A binder for this site had to cover a patch of aliphatic and aromatic side chains on the target's strands while also suiting the polar, often acidic loops around it. Burying nonpolar surface generally favors binding, but burying a charge or a hydrogen-bonding group without a partner carries a cost. The target was a lipocalin-like domain-containing protein from Rikenellaceae, and the binder a 64-residue helical miniprotein.

Target sequence: MRWKNLILMLAAIPALCPLQSCDATKEEALLNDLTEGYWREEQDENKLLVRFSGSESLFYYACSGPDKAGRYDAYYDTSIQSYTQYAIDVRNGRLCLLPDAWYDILVLNSTTLTLGTDDGETVKFIKVPAESVTVMSREEYLDKHPETFPEN

Starting binder: MDEKDKKLEKRVLEVYKKQGLGGINPEIVISMFRLFRLHIKNLSEEEQIERFIELIKKIAKKKK

Computed backbone of the complex, before any changes:
């Protein structure tokens, strides 16, 4: 009779593997942050928005902005889309967004994506909310932003 | 950004144009170069360009 209580305690321990459940929850949270909205490099000189979608889709948009209201105009560049994908290794905290070029994820949350290399180089991206971005056709974009392409 | 880096980026665009690849937006080409360069800043500028052009050839739509 006294041994019945010990069996109940043993049965509870293996069913609670929090590392696997926590890892799945962390992965979902990281992917949600990564795939929400757009990312721009913090430096103003870049004219690029990056968007991660689904499990492996990577989109590059040429962009102009922000304006005084914090808005961006963008167009989707289809010249590269058939060959560009992303991969994420959540367990090791690494992101691939160029062929064979892996970066350490130093920060990933709802507002900030900071990537690093083994040599200590870093780049910081800032979230751009989807509502701040107007996606338009290439023709409409170039008509509105004729200064965008040197030698066009 | 310093003048050396601006000259390198201008040269990257010049070399890209000579490849006869698809018309990727030049601002995207430069942004990709800046990201890729983070891995190879310790190499000569000529080698940085060469390695980047090899990468861009993998992702550009091919022309005949």
């Amino acid at each position: 009779m006294r041994w019945k209580n010990l069996i109940l305690m043993l049965a509870a321990i293996p069913a609670l593997c929090p590392l696997q459940s926590c890892d799945a929850t962390k992965e979902e949270a990281l992917l949600n942050d990564l795939t929400e909205g757009y990312w721009r490099e913090e430096q103003d000189e870049n004219k690029l928005l990056v968007r991660f979608s689904g499990s492996e889709s990577l989109f590059y948009y040429a962009c102009s902005g922000p304006d005084k209201a914090g808005r961006y105009d963008a167009y989707y560049d289809t010249s590269i889309q058939s060959y560009t994908q992303y991969a994420i290794d959540v367990r090791n905290g690494r992101l691939c967004l160029l062929p064979d070029a892996w970066y350490d994820i130093l920060v990933l949350n709802s507002t900030t994506l900071t990537l690093g290399t083994d040599d200590g180089e870093t780049v910081k991206f800032i979230k751009v909310p989807a509502e701040s971005v107007t996606v338009m056709s290439r023709e409409e974009y170039l008509d509105k932003h004729p200064e965008t392409f040197p030698e066009n | 950004m310093d003048e050396k880096d601006k000259k390198l980026e201008k040269r990257v665009l010049e070399v890209y144009k000579k490849q006869g690849l698809g018309g990727i937006n030049p601002e995207i080409v430069i942004s990709m170069f800046r990201l890729f360069r983070l891995h190879i800043k310790n190499l000569s500028e000529e080698e940085q360009i060469e390695r980047f052009i090899e990468l861009i050839k993998k992702i550009a739509k091919k022309k005949k």

All structures and changes in binding described here were computed, and none was confirmed by measurement.

In the starting model, the binder's second helix lay across the target's strands, while the preceding loop and the third helix met neighboring target loops. Each design added binder substitutions to the template, meaning the best sequence so far, and was compared with it.

With p.Phe36Tyr+p.His39Lys, the binder appeared in the prediction to bind more tightly, and this design became the template. In the second helix, Phe36 had only grazed the target's Leu98 and Ala101, whereas Tyr36 settled against both. Lys39 kept the histidine's hydrogen bond to the backbone of target Trp102 and its contact with Tyr103, exchanging Thr117 for Ala101. Fuller nonpolar contact may have helped, though neither substitution was tested alone.

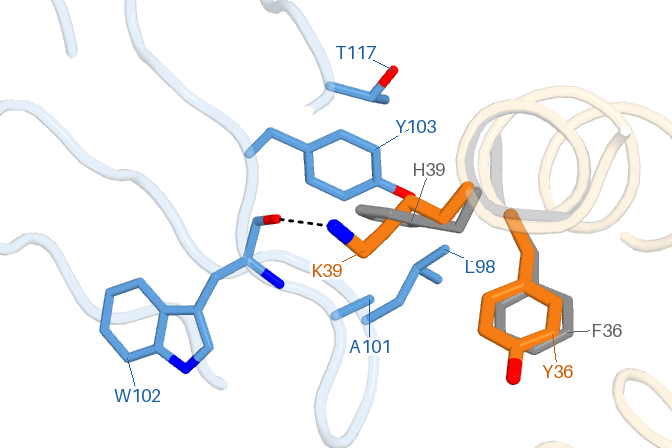
Binder p.Phe36Tyr and p.His39Lys near target Leu98, Ala101, Trp102 and Tyr103, with old side chains gray, new ones orange and target residues blue. Each close-up shows one of several predicted models, with close polar atoms joined by dashes; the text goes by what most predictions agree on, which may be fewer bonds.

With p.Leu38Arg+p.Ile59Leu, the predicted hold on the target loosened, so the template stood. Arg38 formed a salt bridge with target Glu41 and stayed against Val123, but lost the leucine's contact with Glu121. In the third helix, Leu59 added target Ile80 to the existing Pro99 contact. These gains do not explain the decline, although an exposed salt bridge often barely repays the cost of shedding water.

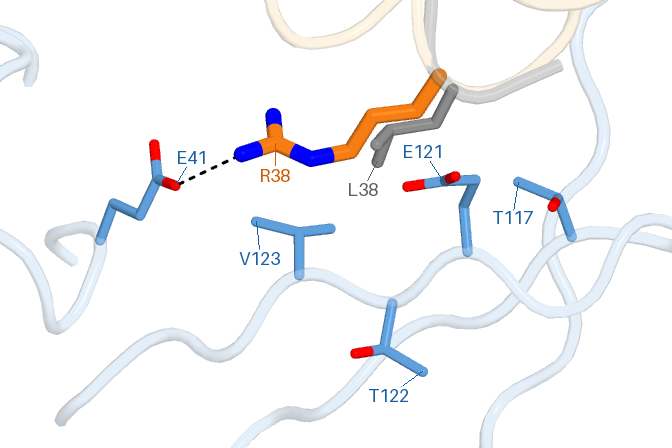
Binder p.Leu38Arg beside target Glu41, Glu121 and Val123.

The combination p.Asn25Val+p.Ile28Val+p.Leu55Met was predicted to bind better and was carried forward. In the loop, Val25 replaced a hydrogen bond to target Tyr75 with nonpolar contact, keeping its backbone bond to Asp77. Val28 still met target Leu48 and Ala62 but withdrew from Asp77, and Met55 in the third helix reached target Leu98 as well as Pro99. Together they plausibly matched nonpolar surfaces more closely.

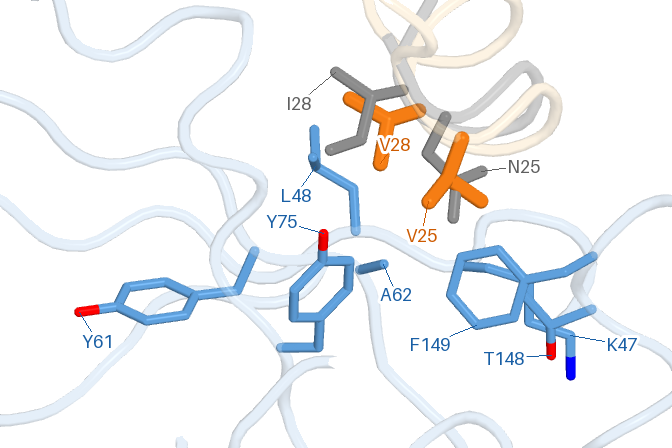
Binder p.Asn25Val and p.Ile28Val among target Leu48, Ala62, Tyr75 and Phe149.

With p.Arg34Thr+p.Tyr36Glu+p.Ile59Leu+p.Ala60Asp, the modelled binder appeared to bind far less tightly, and the design was dropped. It could not be placed reliably on the target, leaving only the old contacts to reason from. Arg34 had bonded to target Glu45 and Asn46, Tyr36 had covered Leu98 and Ala101, Ile59 had met Tyr83 and Pro99, and Ala60 had skimmed Ile80. Removing a positive charge and adding two negative ones probably suited this acidic surface poorly.

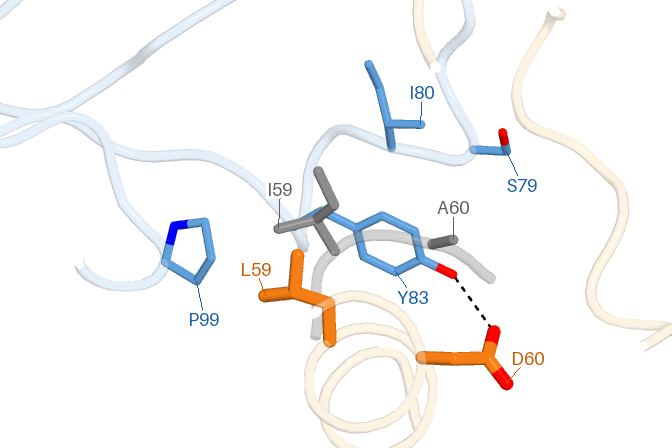
Binder p.Ile59Leu and p.Ala60Asp near target Ile80, Tyr83 and Pro99.

With p.Ser31Gly+p.Met32Ile, the computed hold tightened, giving a new template. Gly31 gave up most of the serine's contact with target Leu48, while its helix neighbor Ile32 spanned target Tyr60 and Leu98, where methionine had reached only Tyr60. Binder Lys39 also picked up target Thr117. A branched, less flexible side chain may have filled this nonpolar patch better, but the glycine's share is unknown.

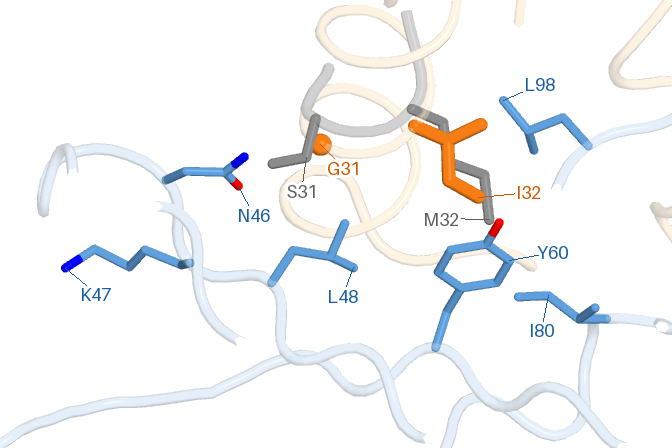
Binder p.Ser31Gly and p.Met32Ile facing target Leu48, Tyr60 and Leu98.

For p.Ile32Tyr+p.Leu35Gln+p.Leu38Phe, the prediction was far worse, and the template was kept. No trustworthy complex emerged. All three original residues had faced the target: Ile32 at Tyr60 and Leu98, Leu35 at Leu97, Leu98 and Tyr103, and Leu38 at Glu121 and Val123. Two bulky rings may have crowded the interface, and glutamine would have brought a polar amide into its hydrophobic center.

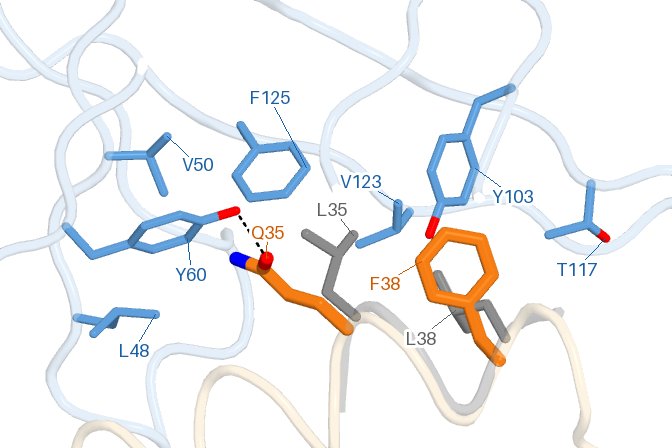
Binder p.Leu35Gln and p.Leu38Phe by target Tyr103, Val123 and Phe125.

With p.Arg34Leu+p.Tyr36Gln, the binder was predicted to bind much less tightly, and neither substitution was retained. Arg34 had only brushed target Glu45 and Asn46 in this template, and Leu34 brushed Asn46 alone. Gln36 kept target Leu98 but lost Ala101, and binder Ile32 slipped off Leu98. Despite new contacts near the start of the helix, thinner coverage here may have mattered, as may the lost positive charge.

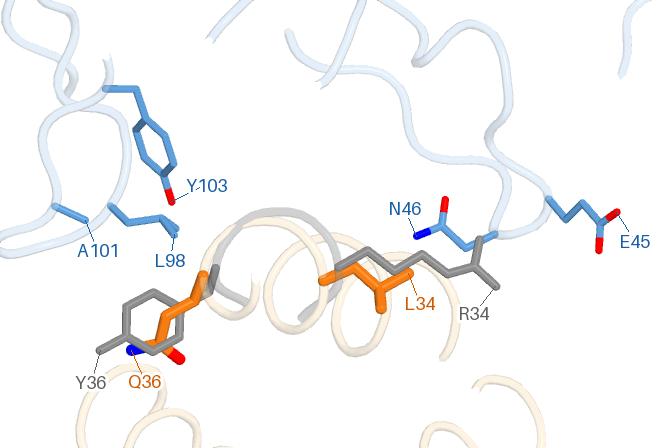
Binder p.Arg34Leu and p.Tyr36Gln near target Glu45, Asn46, Leu98 and Ala101.

With p.Lys17Glu+p.Leu38Tyr+p.Ala60Gly+p.Lys61Tyr, the modelled hold loosened, leaving the template in place. The charge reversal in the first helix removed a salt bridge to target Glu151. Tyr38 traded target Glu121 for a hydrogen bond to Glu41, and Gly60 moved its backbone bond from target Gln81 to Tyr83. Tyr61 lost the lysine's bonds to target Thr78 and Ser79. The whole binder also shifted, which made the causes hard to separate.

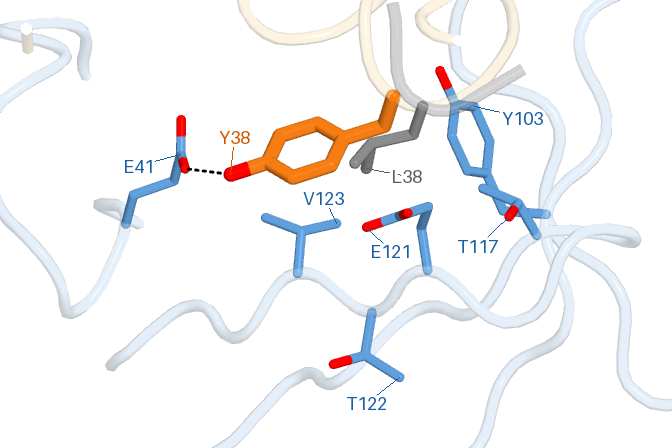
Binder p.Leu38Tyr alongside target Glu41, Glu121 and Val123.

The design with p.Val25Lys+p.Glu27Gln+p.Val28Leu was computed to be worse and was set aside. Lys25 kept the backbone bond to target Asp77, but abandoned Tyr75, Thr148 and Phe149 and brought its charge close to Arg138. Gln27 gained hydrogen bonds to the backbone of target Asn46, Lys47 and Cys63, and Leu28 added contact with Asp77. Repulsion and lost aromatic contact probably outweighed these additions.

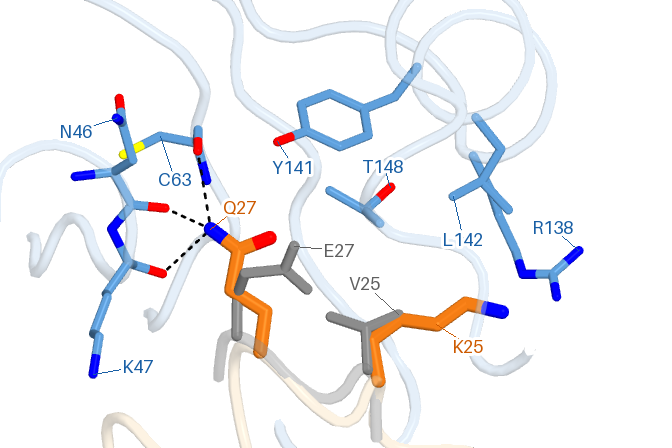
Binder p.Val25Lys and p.Glu27Gln near target Lys47, Cys63, Arg138 and Thr148.

With p.Met1Gln+p.Glu27Asn+p.Leu35Ile+p.Lys61Gly, the binder appeared in the model to bind about as tightly, so the template remained. Gln1 lost a marginal contact with target Glu45, and Asn27 hydrogen-bonded to the backbone of Lys47. Ile35 exchanged target Leu97 for Phe125 while preserving the backbone bond to Tyr103. Gly61 retained only a backbone bond to target Ser79, suggesting that the lysine side chain was dispensable or its loss was offset.

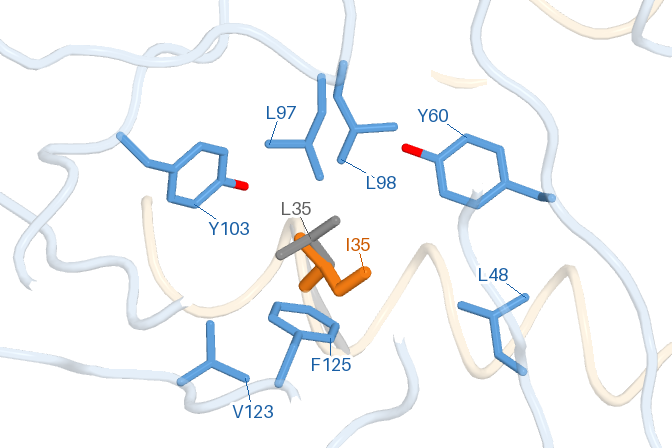
Binder p.Leu35Ile among target Leu97, Leu98, Tyr103 and Phe125.

With p.Ile24Asn+p.Val28Trp+p.Leu35Ile, the predicted hold was essentially unchanged, as was the template. Asn24 left target Ser79 and Ile80, while the large Trp28 ring met Tyr60 and Ile80 instead of Leu48 and Ala62. Ile35 again reached target Phe125. The tryptophan may have compensated by covering the Ile80 surface that the binder's loop had vacated.

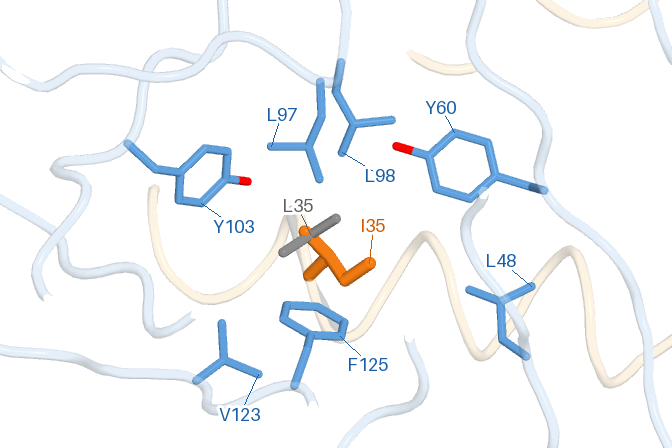
Binder p.Leu35Ile with target Leu48, Tyr60, Leu98 and Phe125.

For p.Gly31Pro+p.Ile32Val+p.Lys39Glu, predicted binding was far worse, and the design was discarded. Pro31 pressed against target Asn46 and Leu48, the shorter Val32 lost Leu98, and Glu39 lost both Thr117 and the bond to the Trp102 backbone. The binder shifted position. Glutamate cannot donate a hydrogen bond as lysine does, and proline within a helix can distort it, so either may have contributed.

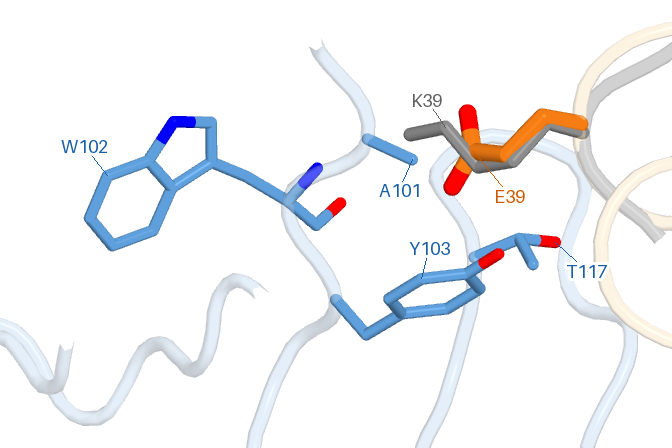
Binder p.Lys39Glu near target Trp102, Tyr103 and Thr117.

With p.Gly23Asp+p.Glu27Asp+p.Leu35Ile+p.Leu38Pro, the binder was predicted to bind more tightly, and this became the template. Asp23 kept the backbone bond to target Ser79, and Asp27 stayed against Lys47 but left Thr148. Ile35 met target Leu97, Leu98 and Phe125, while Pro38 preserved the contacts with Glu121 and Val123. Binder Lys41 lost its salt bridge to Glu121. The contacts offer no clear explanation, though proline near the helix end may have supplied a compact fit.

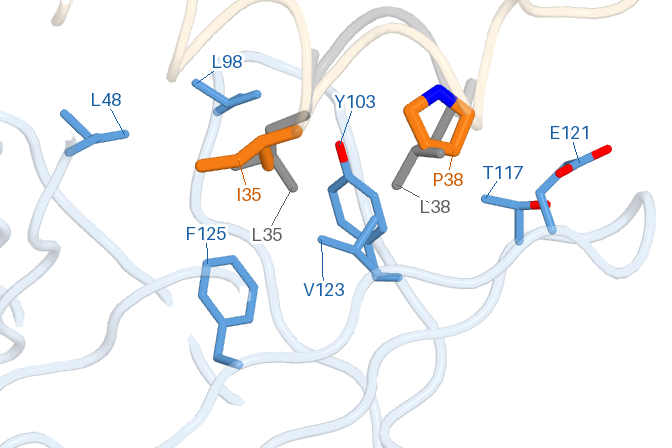
Binder p.Leu35Ile and p.Leu38Pro against target Leu98, Glu121, Val123 and Phe125.

With p.Val25His+p.Asn42Lys+p.Lys61Gly, the computed hold stayed about the same, and the template was retained. His25 remained against target Tyr75 and Phe149 and added hydrogen bonds to Thr148. In the loop after the second helix, Lys42 turned a faint contact with target Asp119 into a salt bridge. Gly61 lost hold of the target loop from Thr78 to Gln81. Gains and losses may have cancelled, or each may have been small.

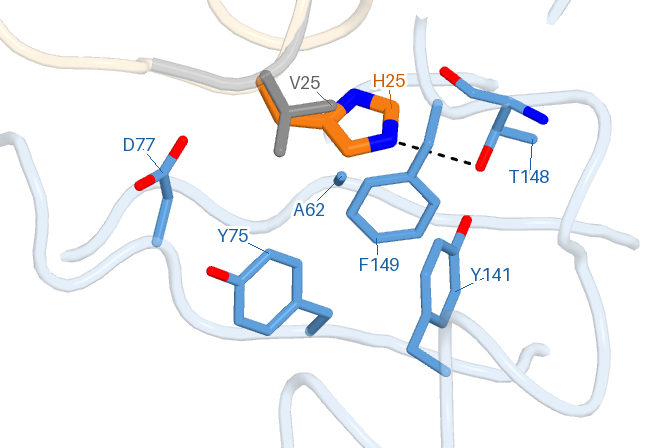
Binder p.Val25His beside target Tyr75, Thr148 and Phe149.

The set p.Met1Glu+p.Asp23His+p.Ile24Thr+p.Ile59Thr fared worse in the prediction and was not adopted. Glu1 lost a faint contact with target Glu45. His23 gave up the backbone bond to target Ser79, although Thr24 bonded to that residue and still touched Ile80. Thr59 kept target Pro99 and exchanged Thr84 for Tyr83, but lost the backbone bond to Gln81. With binder Lys61 also loosening, the grip on this target loop probably suffered.

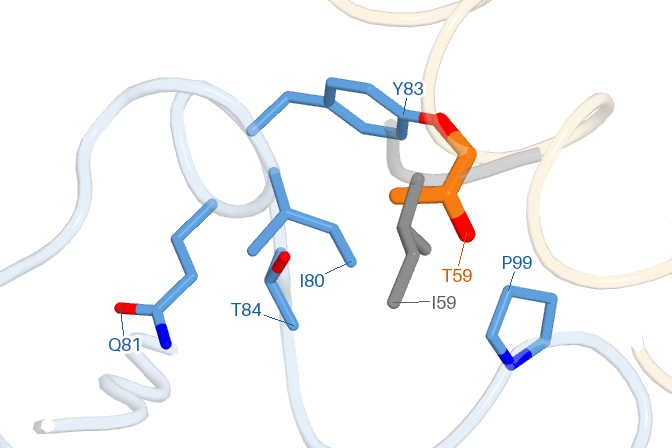
Binder p.Ile59Thr near target Gln81, Tyr83, Thr84 and Pro99.

With p.Ile24Tyr+p.Ile32Val+p.Lys39Arg+p.Lys58Phe, the modelled binder appeared to bind less tightly, so the template stayed. Tyr24 left target Ser79 and Ile80 and merely grazed Phe149. Phe58 remained on target Pro99 but could not replace the lysine's salt bridge to Asp100. Val32 and Arg39 reproduced their predecessors' contacts, although binder Ile35 lost target Leu98. The clearest losses lay at positions 24 and 58, but the conservative substitutions could also have contributed.

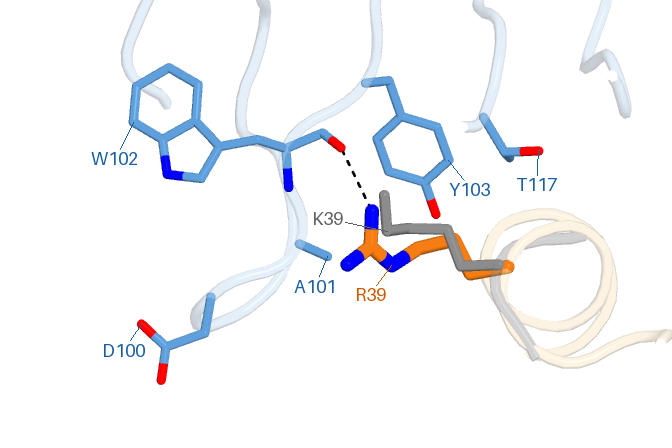
Binder p.Lys39Arg by target Ala101, Trp102 and Tyr103.

With p.Ile24Phe+p.Tyr36Pro, the predicted hold loosened greatly, and the design was rejected. Phe24 found no stable partner in place of target Ser79 and Ile80. Pro36 left target Leu98 and Ala101 for Val123 and a backbone bond to Tyr103. The binder shifted, pulling its Val25 away from target Tyr75, Thr148 and Phe149. Losing the tyrosine ring and placing proline deeper within the helix plausibly disturbed its seating.

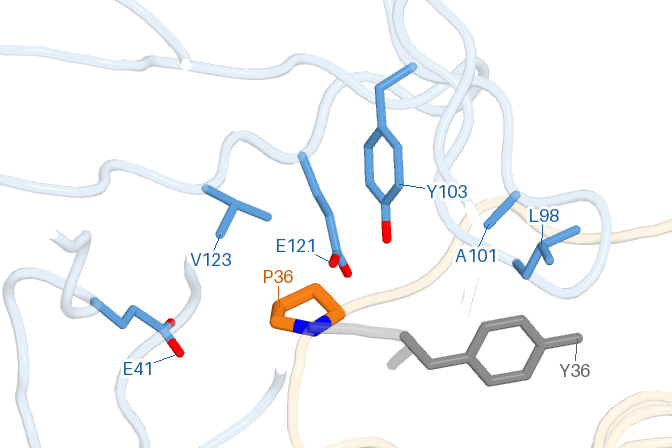
Binder p.Tyr36Pro among target Leu98, Ala101, Tyr103 and Val123.

The best design overall was the template established by p.Gly23Asp+p.Glu27Asp+p.Leu35Ile+p.Leu38Pro, which also inherited p.Asn25Val+p.Ile28Val+p.Ser31Gly+p.Met32Ile+p.Phe36Tyr+p.His39Lys+p.Leu55Met. It was predicted to bind far better than the starting binder, with a confidently modelled interface.

Final binder: MDEKDKKLEKRVLEVYKKQGLGDIVPDVVIGIFRIYRPKIKNLSEEEQIERFIEMIKKIAKKKK

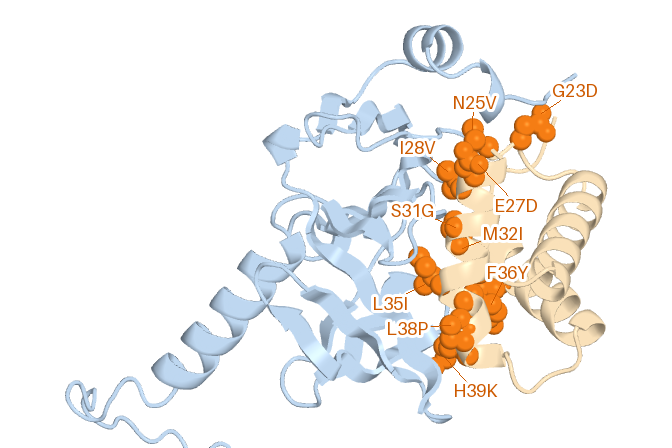
The final complex, with the target pale blue, the binder pale orange and side chains that differ from the start as orange spheres.

Because substitutions always came in groups, preferences at single positions remain inferences. The predictions favored a nonpolar face on the binder's second helix: isoleucine at 32 against target Tyr60 and Leu98, isoleucine or leucine at 35 against Leu97 and Leu98, and tyrosine at 36 over Leu98 and Ala101, with Met55 supporting from the third helix. Beside this core, they favored compact proline or leucine at 38 against target Val123, and lysine at 39 bonding to the Trp102 backbone.

Around the rim, the favored binder had valine or histidine at 25 against target Tyr75 and Phe149, isoleucine at 24 and 59 by the target's loops, and Lys58 paired with target Asp100. Backbone bonds to target Asp77, Ser79, Gln81 and Tyr103 completed the arrangement. Binder positions 28 and 61 allowed more variety, with tryptophan and glycine respectively tolerated in combination.

The predictions disfavored designs with long or aromatic side chains at binder position 38, aromatic rings at 24, a smaller or bulkier replacement for Ile32, glutamine at 35, lysine at 25, glutamate at 39, or loss of Arg34 or the ring at 36. Added salt bridges and hydrogen bonds did not reliably improve predicted binding when they came at the expense of existing contacts.